The surface that this antibody Fv covers on MraZ, a transcriptional regulator from Caldicellulosiruptor saccharolyticus, runs from a largely hydrophobic helical patch across exposed strands to loops rich in charged residues. The heavy chain lies over the helices and a strand edge, and the light chain meets the charged region beside them.

Target sequence: MLIGEYKHVVDNKGRVTLPSKFREELGEKFILTKGLDNCLFGYSLKEWAVLEEKLKKLPLTSKDARAFLRFFFAGACECEVDKQGRILIPQNLREYANLQKEVFIIGVMTRIEIWSEENWQREMADESLSVEKIAQKMEELGI

Starting Fv: VH: EVQLVESGGGLVQPGGSLRLSCAASGYTSLVAVINWVRQAPGKGLEWMGWIKVFDGRTIYADSVKGRFTFSLDTSKSTAYLQMNSLRAEDTAVYYCAREVNPHVLYYWGQGTLVTVSS VL: DIQMTQSPSSLSASVGDRVTITCKASQNINSMLAWYQQKPGKAPKALIYSADTLHSGVPYRFSGSGSGTDFTLTISSLQPEDFATYYCQQSYRKKLTFGQGTKVEIK

In silico complex, binder last:
């Protein structure tokens, strides 16, 4: 299970160190792709295989399903964790998530998320995340 | 463990056609990017192009564009290289390779020899 | 297309020698360079990506350096299993290109 929030720095080559706990859970190779809120999602190969099977079931007759699959898969890549625990984030993904220097890497159960400092601060300050709104969303999901 | 196995090489006459296969085993994914690389006897490596498994998008080297076609059968985890109008200079060992990190060829098959000779 | 030029085309060395191979790109590729080792009759093996980063399982005697247009592969103490041909490859553009290769032979 991926849990926690860590602040790291992307170097001038686009590399960032993964927290040691996240390296253990993700393995030596994992999948990196675009997230939904101008952040990145990272999945272990095992978790990615589960997600792929679910996404293969989407109806290709749906324009929305095709658009989402194109968004999610076209930018996805397999990444390697180097001997120093760093990953190379491709330029197209750095541009999508506005990753320049300081980033936040967070664990969200089955995935990691990589956020620019600016986008993470904006996300955490979002007033639409009120207690009442979170409770309503949880009720809709049956939690 | 990811493994790639090329097959379908052999002797073919000039002007002939041949289809090579690249069968993948171990971890397979729609994220994969399969490259084709050839090596003429005693020569260096020549990149021929790649295909993305997710959507079948291709890029070809100028040297093979129009004569060679990449394709996929995702149900068999196999990439194909269709070679048409073969020439003597197409004689080479043909490799498939899968990317880890964009445009970096980490997994390689053993290669399959194509000989174009009258 | 980006041309990759390796020097030397071949060299002879003894076990224990420090070996240096250079690769020059025809234009700036930042640090987006890979190195491969190929033994006779075998597929290439990936050694280094991003100019200086070793792939998993690659011995520390291999190192890479450089950025822009000039890159170097160094073998700090040549071993018997290191006699092979080495290729650089730019990973900067969608159309990949290899250097012509450098053969490292036993003296």
């Amino acid at each position: 299970m991926l849990i926690g929030e860590y602040k790291h720095v992307v170097d001038n080559k686009g590399r960032v160190t993964l927290p040691s706990k996240f390296r253990e859970e993700l393995g030596e190779k994992f999948i990196l792709t675009k997230g939904l809120d101008n952040c990145l999602f990272g999945y272990s190969l095992k978790e990615w295989a589960v997600l792929e099977e679910k996404l293969k079931k989407l109806p290709l007759t749906s324009k929305d399903a095709r658009a989402f699959l194109r968004f999610f898969f076209a930018g996805a890549c397999e990444c390697e964790v180097d001997k120093q625990g760093r990953i190379l984030i491709p330029q197209n993904l750095r541009e999508y998530a506005n990753l320049q220097k300081e980033v936040f890497i967070i664990g969200v159960m089955t995935r990691i998320e990589i956020w620019s400092e600016e986008n993470w601060q904006r996300e955490m300050a979002d007033e639409s995340l009120s207690v009442e709104k979170i409770a309503q969303k949880m009720e809709e999901l049956g939690i | 463990e990811v493994q790639l196995v090329e097959s379908g090489g052999g002797l073919v006459q000039p002007g002939g056609s041949l289809r090579l296969s690249c069968a993948a085993s171990g971890y397979t994914s729609l994220v994969a990017v399969i490259n084709w690389v050839r090596q003429a006897p005693g020569k260096g490596l020549e990149w021929m192009g790649w295909i993305k498994v997710f959507d079948g998008r291709t890029i070809y080297a100028d040297s093979v564009k129009g004569r060679f076609t990449f394709s996929l059968d995702t149900s068999k985890s196999t990439a194909y290289l269709q070679m048409n109008s073969l020439r003597a200079e197409d004689t080479a060992v043909y490799y498939c390779a899968r990317e880890v990190n964009p445009h970096v060829l980490y997994y390689w098959g053993q290669g399959t020899l194509v000989t174009v000779s009258s | 297309d980006i041309q990759m030029t390796q020097s030397p085309s071949s060299l002879s060395a003894s076990v224990g020698d420090r070996v240096t191979i250079t690769c020059k790109a025809s234009q700036n590729i930042n640090s987006m360079l890979a190195w491969y080792q190929q033994k006779p009759g075998k597929a290439p093996k990936a050694l280094i990506y991003s100019a200086d980063t070793l792939h998993s399982g690659v011995p520390y005697r291999f190192s890479g350096s450089g950025s822009g247009t000039d890159f170097t592969l160094t073998i700090s103490s040549l071993q018997p299993e290191d006699f092979a041909t080495y290729y650089c490859q730019q990973s900067y553009r969608k159309k990949l290109t290899f250097g012509q290769g450098t053969k490292v032979e036993i003296k």

All structures and outcomes here are computed by a structural model, so they are plausible but untested by experiment. Numbering is sequential along each chain. Binder residues are marked heavy or light, and unmarked residues belong to the target. Each round edits the parent, meaning the best design so far.

Round 1. What does light S56R do in CDR-L2?

Prediction: It is predicted to bind better than the starting design and becomes the parent. Serine hydrogen bonds to E80 through its backbone. Arginine keeps that bond, forms a salt bridge with E28 and hydrogen bonds to the backbone of V81 and D82. Nearby, light H55 settles against E80, while light S31 leaves K13. The long, positive side chain probably helps by reaching partners that serine cannot.

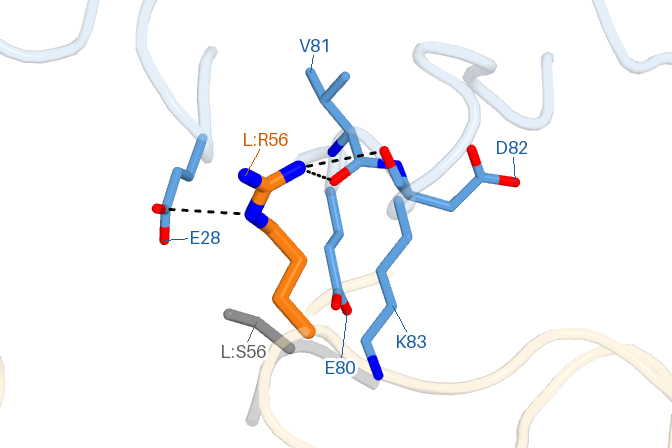
Light S56R with target E28, E80, V81 and D82, showing the old side chain in gray, the new one in orange and target residues in blue. Each close-up shows one of several predicted models, with close polar atoms joined by dashes; the text goes by what most predictions agree on, which may be fewer bonds.

Round 2. How does heavy L30I fare in CDR-H1?

Prediction: It scores below the parent. Leucine rests against E52, K56 and F73, with a backbone hydrogen bond to E52. Isoleucine preserves all but the K56 contact, and heavy V31 loses touch with target I31. Branching closer to the backbone seems to fit this helical patch less well.

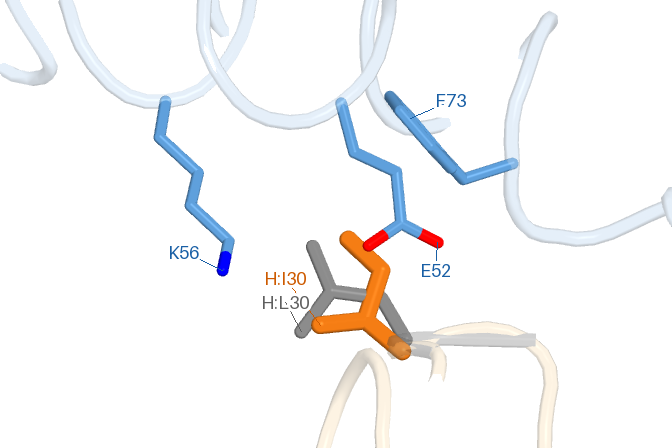
Heavy L30I beside target E52, K56 and F73.

Round 3. What follows from heavy Y106R in CDR-H3?

Prediction: The variant underperforms in silico. Tyrosine lies against K29, whereas arginine finds no lasting partner and the Fv adopts a different pose. Losing the ring and bringing a positive charge near lysine may both contribute.

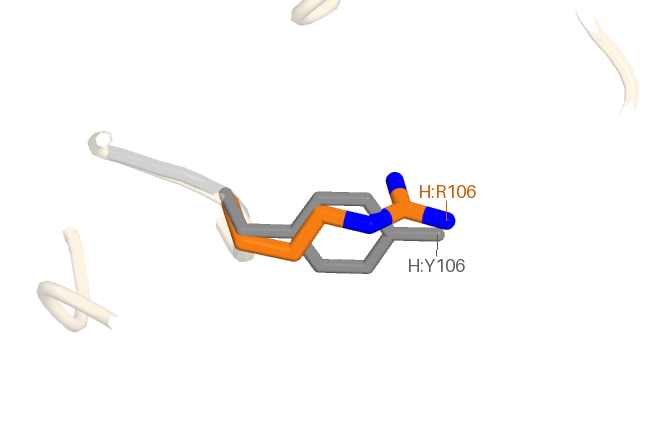
Heavy Y106R, with the old binder laid onto the new pose and no target residue close enough to draw.

Round 4. How does heavy L30V compare with the parent?

Prediction: It is predicted to bind worse. Like isoleucine, valine retains the E52 and F73 contacts but misses K56. Together, these beta-branched replacements suggest that leucine's reach matters here.

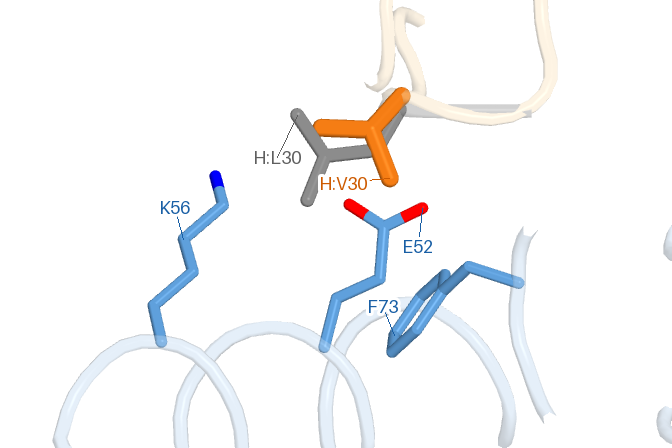
Heavy L30V beside target E52, K56 and F73.

Round 5. What happens with heavy Y106M?

Prediction: The design scores far below the parent. Methionine gives up tyrosine's K29 contact without a stable replacement, and the pose again changes. Since methionine is neutral, charge repulsion cannot explain both results at this position. A flexible chain may simply be a poor substitute for the ring.

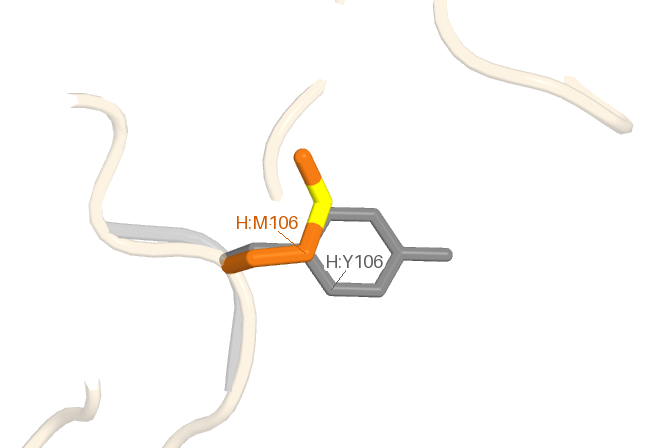
Heavy Y106M, with the old binder overlaid on the new pose and no target residue near enough to show.

Round 6. What is the effect of heavy F54D in CDR-H2?

Prediction: Binding is predicted to be far worse. Phenylalanine covers the hydrophobic side chains of L69 and F73. The variant cannot be placed reliably on the target, so its contacts are unknown. A small, charged aspartate would presumably be costly to bury on this nonpolar patch.

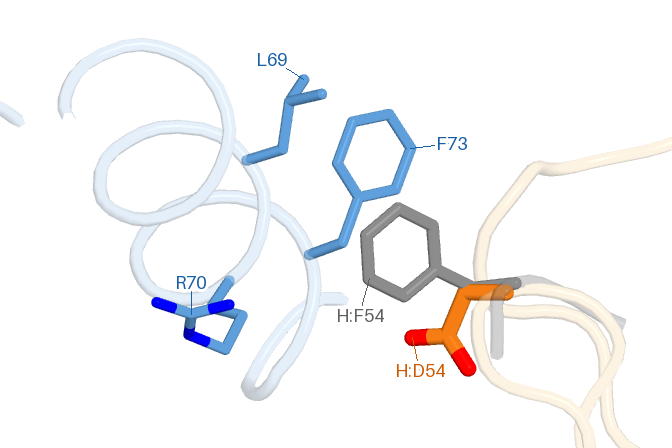
Heavy F54D, with the variant laid onto the earlier design's pose beside target L69, R70 and F73.

Round 7. Where does heavy P102Q in CDR-H3 leave the design?

Prediction: It outperforms the parent in silico and is carried forward. Proline touches C77 and P90. Glutamine lets go of C77, stays against P90 and hydrogen bonds to N92. Heavy N101 also picks up a bond to the E80 backbone, and light S31 returns to K13. Pairing the glutamine and asparagine amides is a plausible source of the gain, perhaps helped by a freer loop backbone.

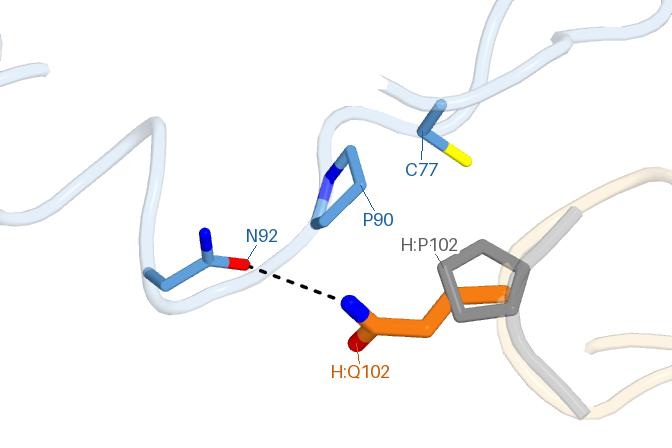
Heavy P102Q with target C77, P90 and N92.

Round 8. What does light S50W do in CDR-L2?

Prediction: It scores below the parent. Serine only grazes K13 and L88, while tryptophan presses against both. The added contact does not explain the decline, though fitting in so large a ring may carry a cost.

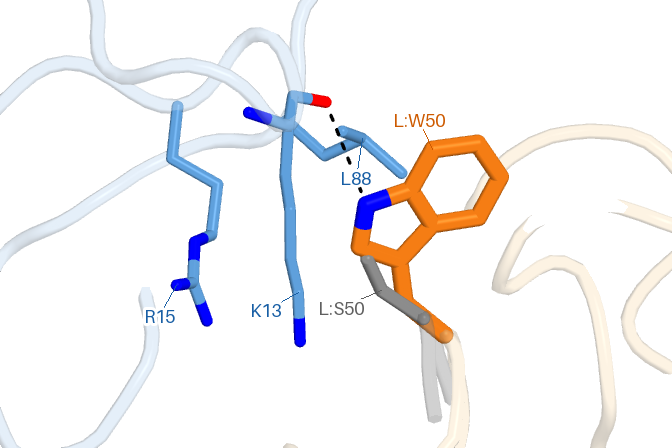
Light S50W near target K13, R15 and L88.

Round 9. How does heavy V31T fare in CDR-H1?

Prediction: This variant is predicted to bind worse. Valine nestles among target I31, W48, A76 and C77, but threonine holds only I31 and W48. The side chains are similar in size, so the likely problem is a hydroxyl replacing a methyl group in a hydrophobic pocket.

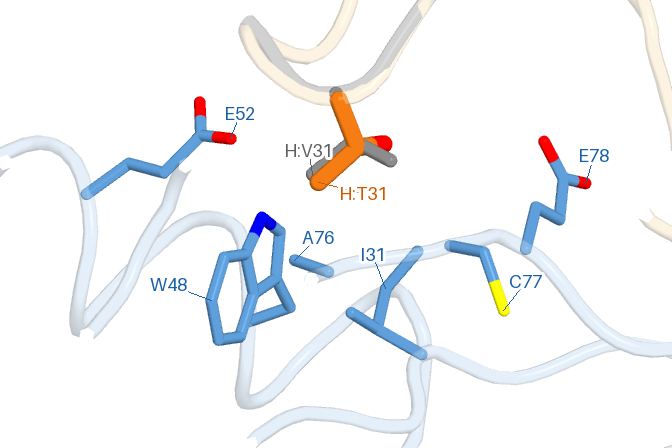
Heavy V31T among target I31, W48, A76 and C77.

Round 10. What comes of pairing heavy N101Y in CDR-H3 with light R56K in CDR-L2?

Prediction: The pair underperforms in silico. Tyrosine keeps asparagine's backbone pairing with E78 and its bond to the E80 backbone, but loses the bond to the E80 side chain. It adds contact with C79, E80 and L88 and a bond to the L88 backbone. Lysine preserves arginine's E28 salt bridge and backbone bond to E80.

Elsewhere, heavy Q102 loses P90 and N92, heavy Y27 trades L45 for A49 and E52, and heavy Y107 bonds to E78. The bulky tyrosine may disturb the neighbouring glutamine, but the effects of the edits cannot be separated.

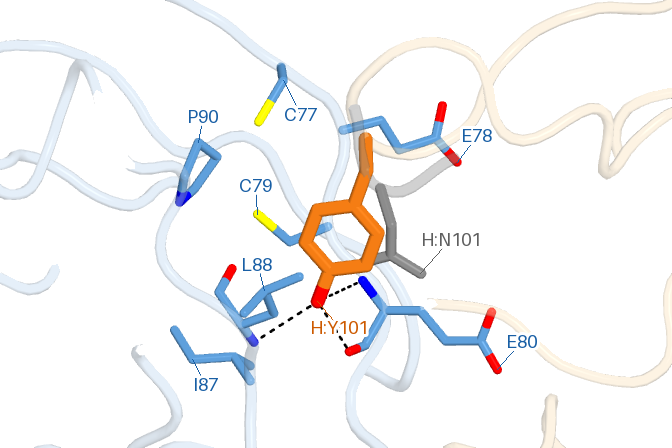
Heavy N101Y with target E78, C79, E80 and L88.

Round 11. What happens with heavy Y106W?

Prediction: It scores far below the parent. Tryptophan loses tyrosine's contact with K29 and merely brushes E80, while heavy Q102 loses its bond to N92. An aromatic ring alone appears insufficient. Tyrosine's particular size and shape may support the conformation of CDR-H3.

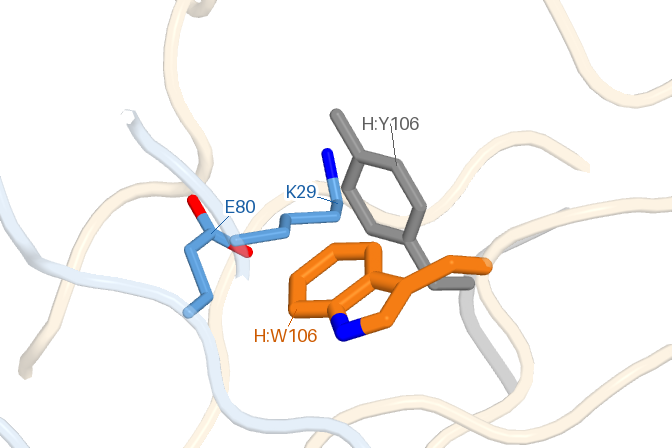
Heavy Y106W near target K29 and E80.

Round 12. How do heavy F54L and light L54V fare together?

Prediction: They are predicted to make the Fv bind worse. In CDR-H2, leucine keeps phenylalanine's contact with F73 but misses L69, and heavy V31 also loses C77. In CDR-L2, leucine skims D82 and K83, and valine skims only K83. Reduced coverage of the hydrophobic patch is a reasonable explanation, although neither edit is tested alone.

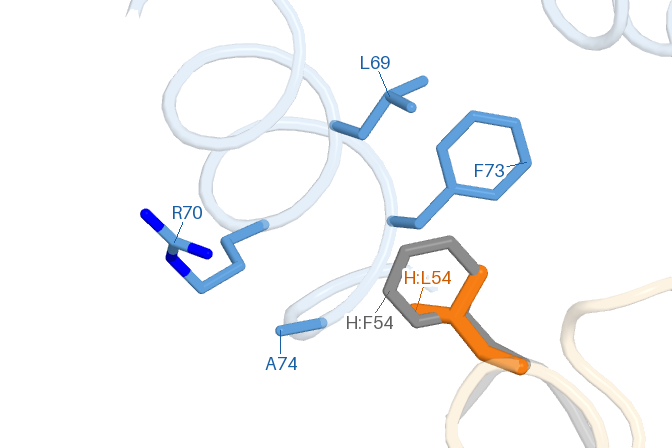
Heavy F54L beside target L69, R70, F73 and A74.

Round 13. What results from heavy V31I together with heavy V100I?

Prediction: The combination scores below the parent. Heavy I31 keeps valine's pocket contacts and extends to F73 and E78. In CDR-H3, heavy I100 retains E78 and E80 but loses K29. Heavy Y107 gains a bond to E78, while light Y49 comes away from E80. Crowding in the pocket or the lost contacts could be responsible, and neither edit can be singled out.

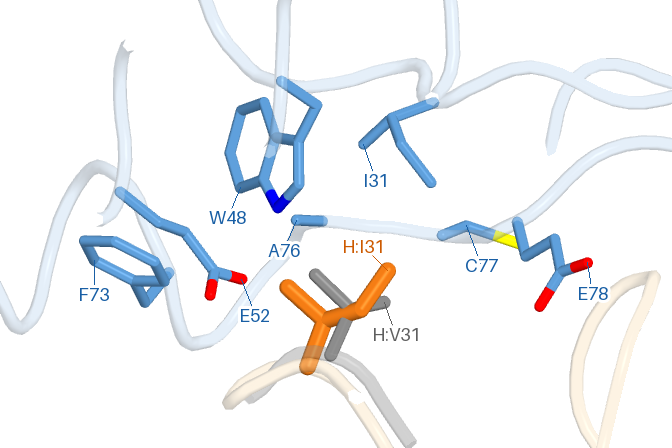
Heavy V31I among target I31, W48, F73, A76, C77 and E78.

Round 14. What is the effect of light D52T in CDR-L2?

Prediction: It underperforms the parent in silico. Aspartate forms salt bridges with K13 and R15, which neutral threonine hardly reaches. This basic corner of the target appears to favor a negative partner.

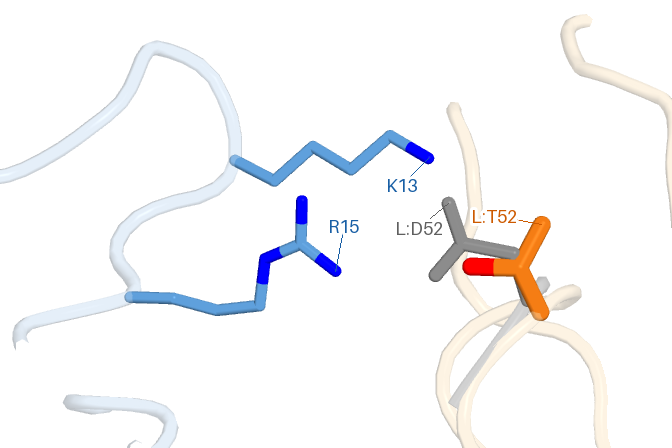
Light D52T with target K13 and R15.

Round 15. What comes of pairing heavy V100L with light Y92D?

Prediction: The design is predicted to bind better, and both edits pass into the parent. Leucine keeps valine's contacts with K29, E78 and E80 and adds C79. Light position 92, in CDR-L3, has no persistent target contact as either tyrosine or aspartate. Fuller coverage of the strand by leucine is the visible candidate, but an indirect contribution from light Y92D remains possible.

Heavy Y106 no longer touches K29 in this design, which suggests that the tyrosine's value goes beyond that contact.

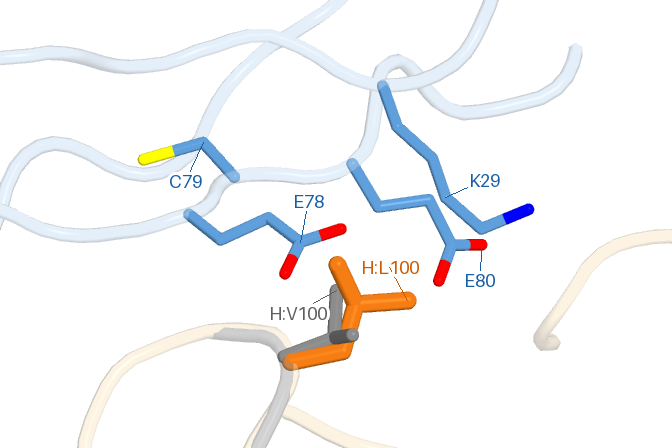
Heavy V100L with target K29, E78, C79 and E80.

Round 16. How does heavy Q102W compare with the parent?

Prediction: It scores below it. Tryptophan stays against P90 and adds C77, but gives up the N92 hydrogen bond, while heavy N101 gains a bond to E80. Tryptophan thus touches the same residues as the original proline, supporting the idea that a polar link to N92 is worth more than contact with C77.

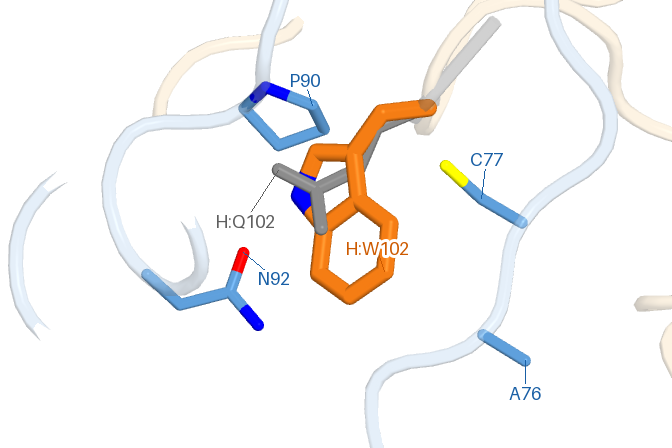
Heavy Q102W near target C77, P90 and N92.

Round 17. What does light Y49N do in the framework?

Prediction: Binding is predicted to be worse. The tyrosine ring lies against E80, whereas the shorter asparagine makes only glancing contact. This framework position probably needs a broad side chain to cover the strand.

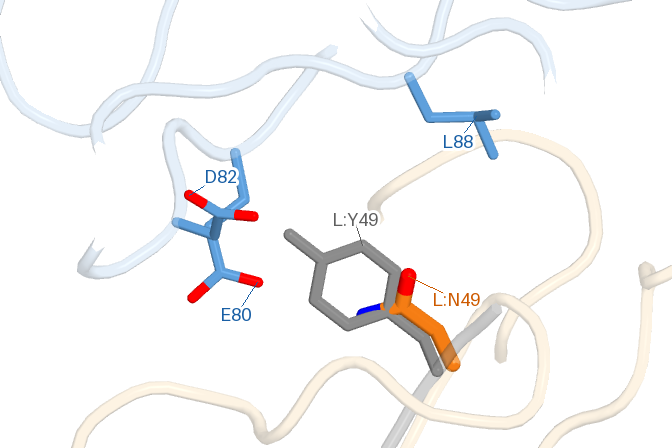
Light Y49N near target E80, D82 and L88.

The best design overall comes from round 15 and carries heavy V100L, heavy P102Q, light S56R and light Y92D. It is predicted to bind far better than the starting Fv, and its interface is modelled with confidence.

Final Fv: VH: EVQLVESGGGLVQPGGSLRLSCAASGYTSLVAVINWVRQAPGKGLEWMGWIKVFDGRTIYADSVKGRFTFSLDTSKSTAYLQMNSLRAEDTAVYYCARELNQHVLYYWGQGTLVTVSS VL: DIQMTQSPSSLSASVGDRVTITCKASQNINSMLAWYQQKPGKAPKALIYSADTLHRGVPYRFSGSGSGTDFTLTISSLQPEDFATYYCQQSDRKKLTFGQGTKVEIK

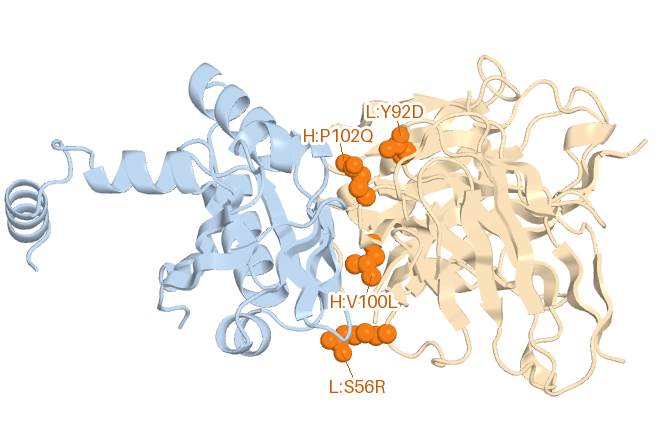
The whole final complex, with the target in pale blue, the binder in pale orange and side chains that differ from the start as orange spheres.

On the helical patch and the adjoining pocket, the predictions favor closely fitted hydrophobic side chains: heavy L30 reaching K56, heavy V31 against target I31 and W48, and an aromatic heavy F54 across L69 and F73. Along the strand from E78 to E80, they favor heavy N101 with its backbone pairing, a salt bridge from heavy R98, the ring of light Y49 and leucine at heavy 100, although that leucine is tested only alongside light Y92D. Heavy 102 does best with a glutamine that reaches N92. The charged region calls for complementary charges, with light R56 facing E28 and light D52 facing K13 and R15.

The predictions argue most strongly against replacing heavy Y106 or putting aspartate at heavy 54. They also disfavor beta-branching at heavy 30, a polar group at heavy 31, loss of the charge at light 52, and tryptophan at light 50 or heavy 102. On this surface, matching shape and polarity appears to count for more than adding bulk.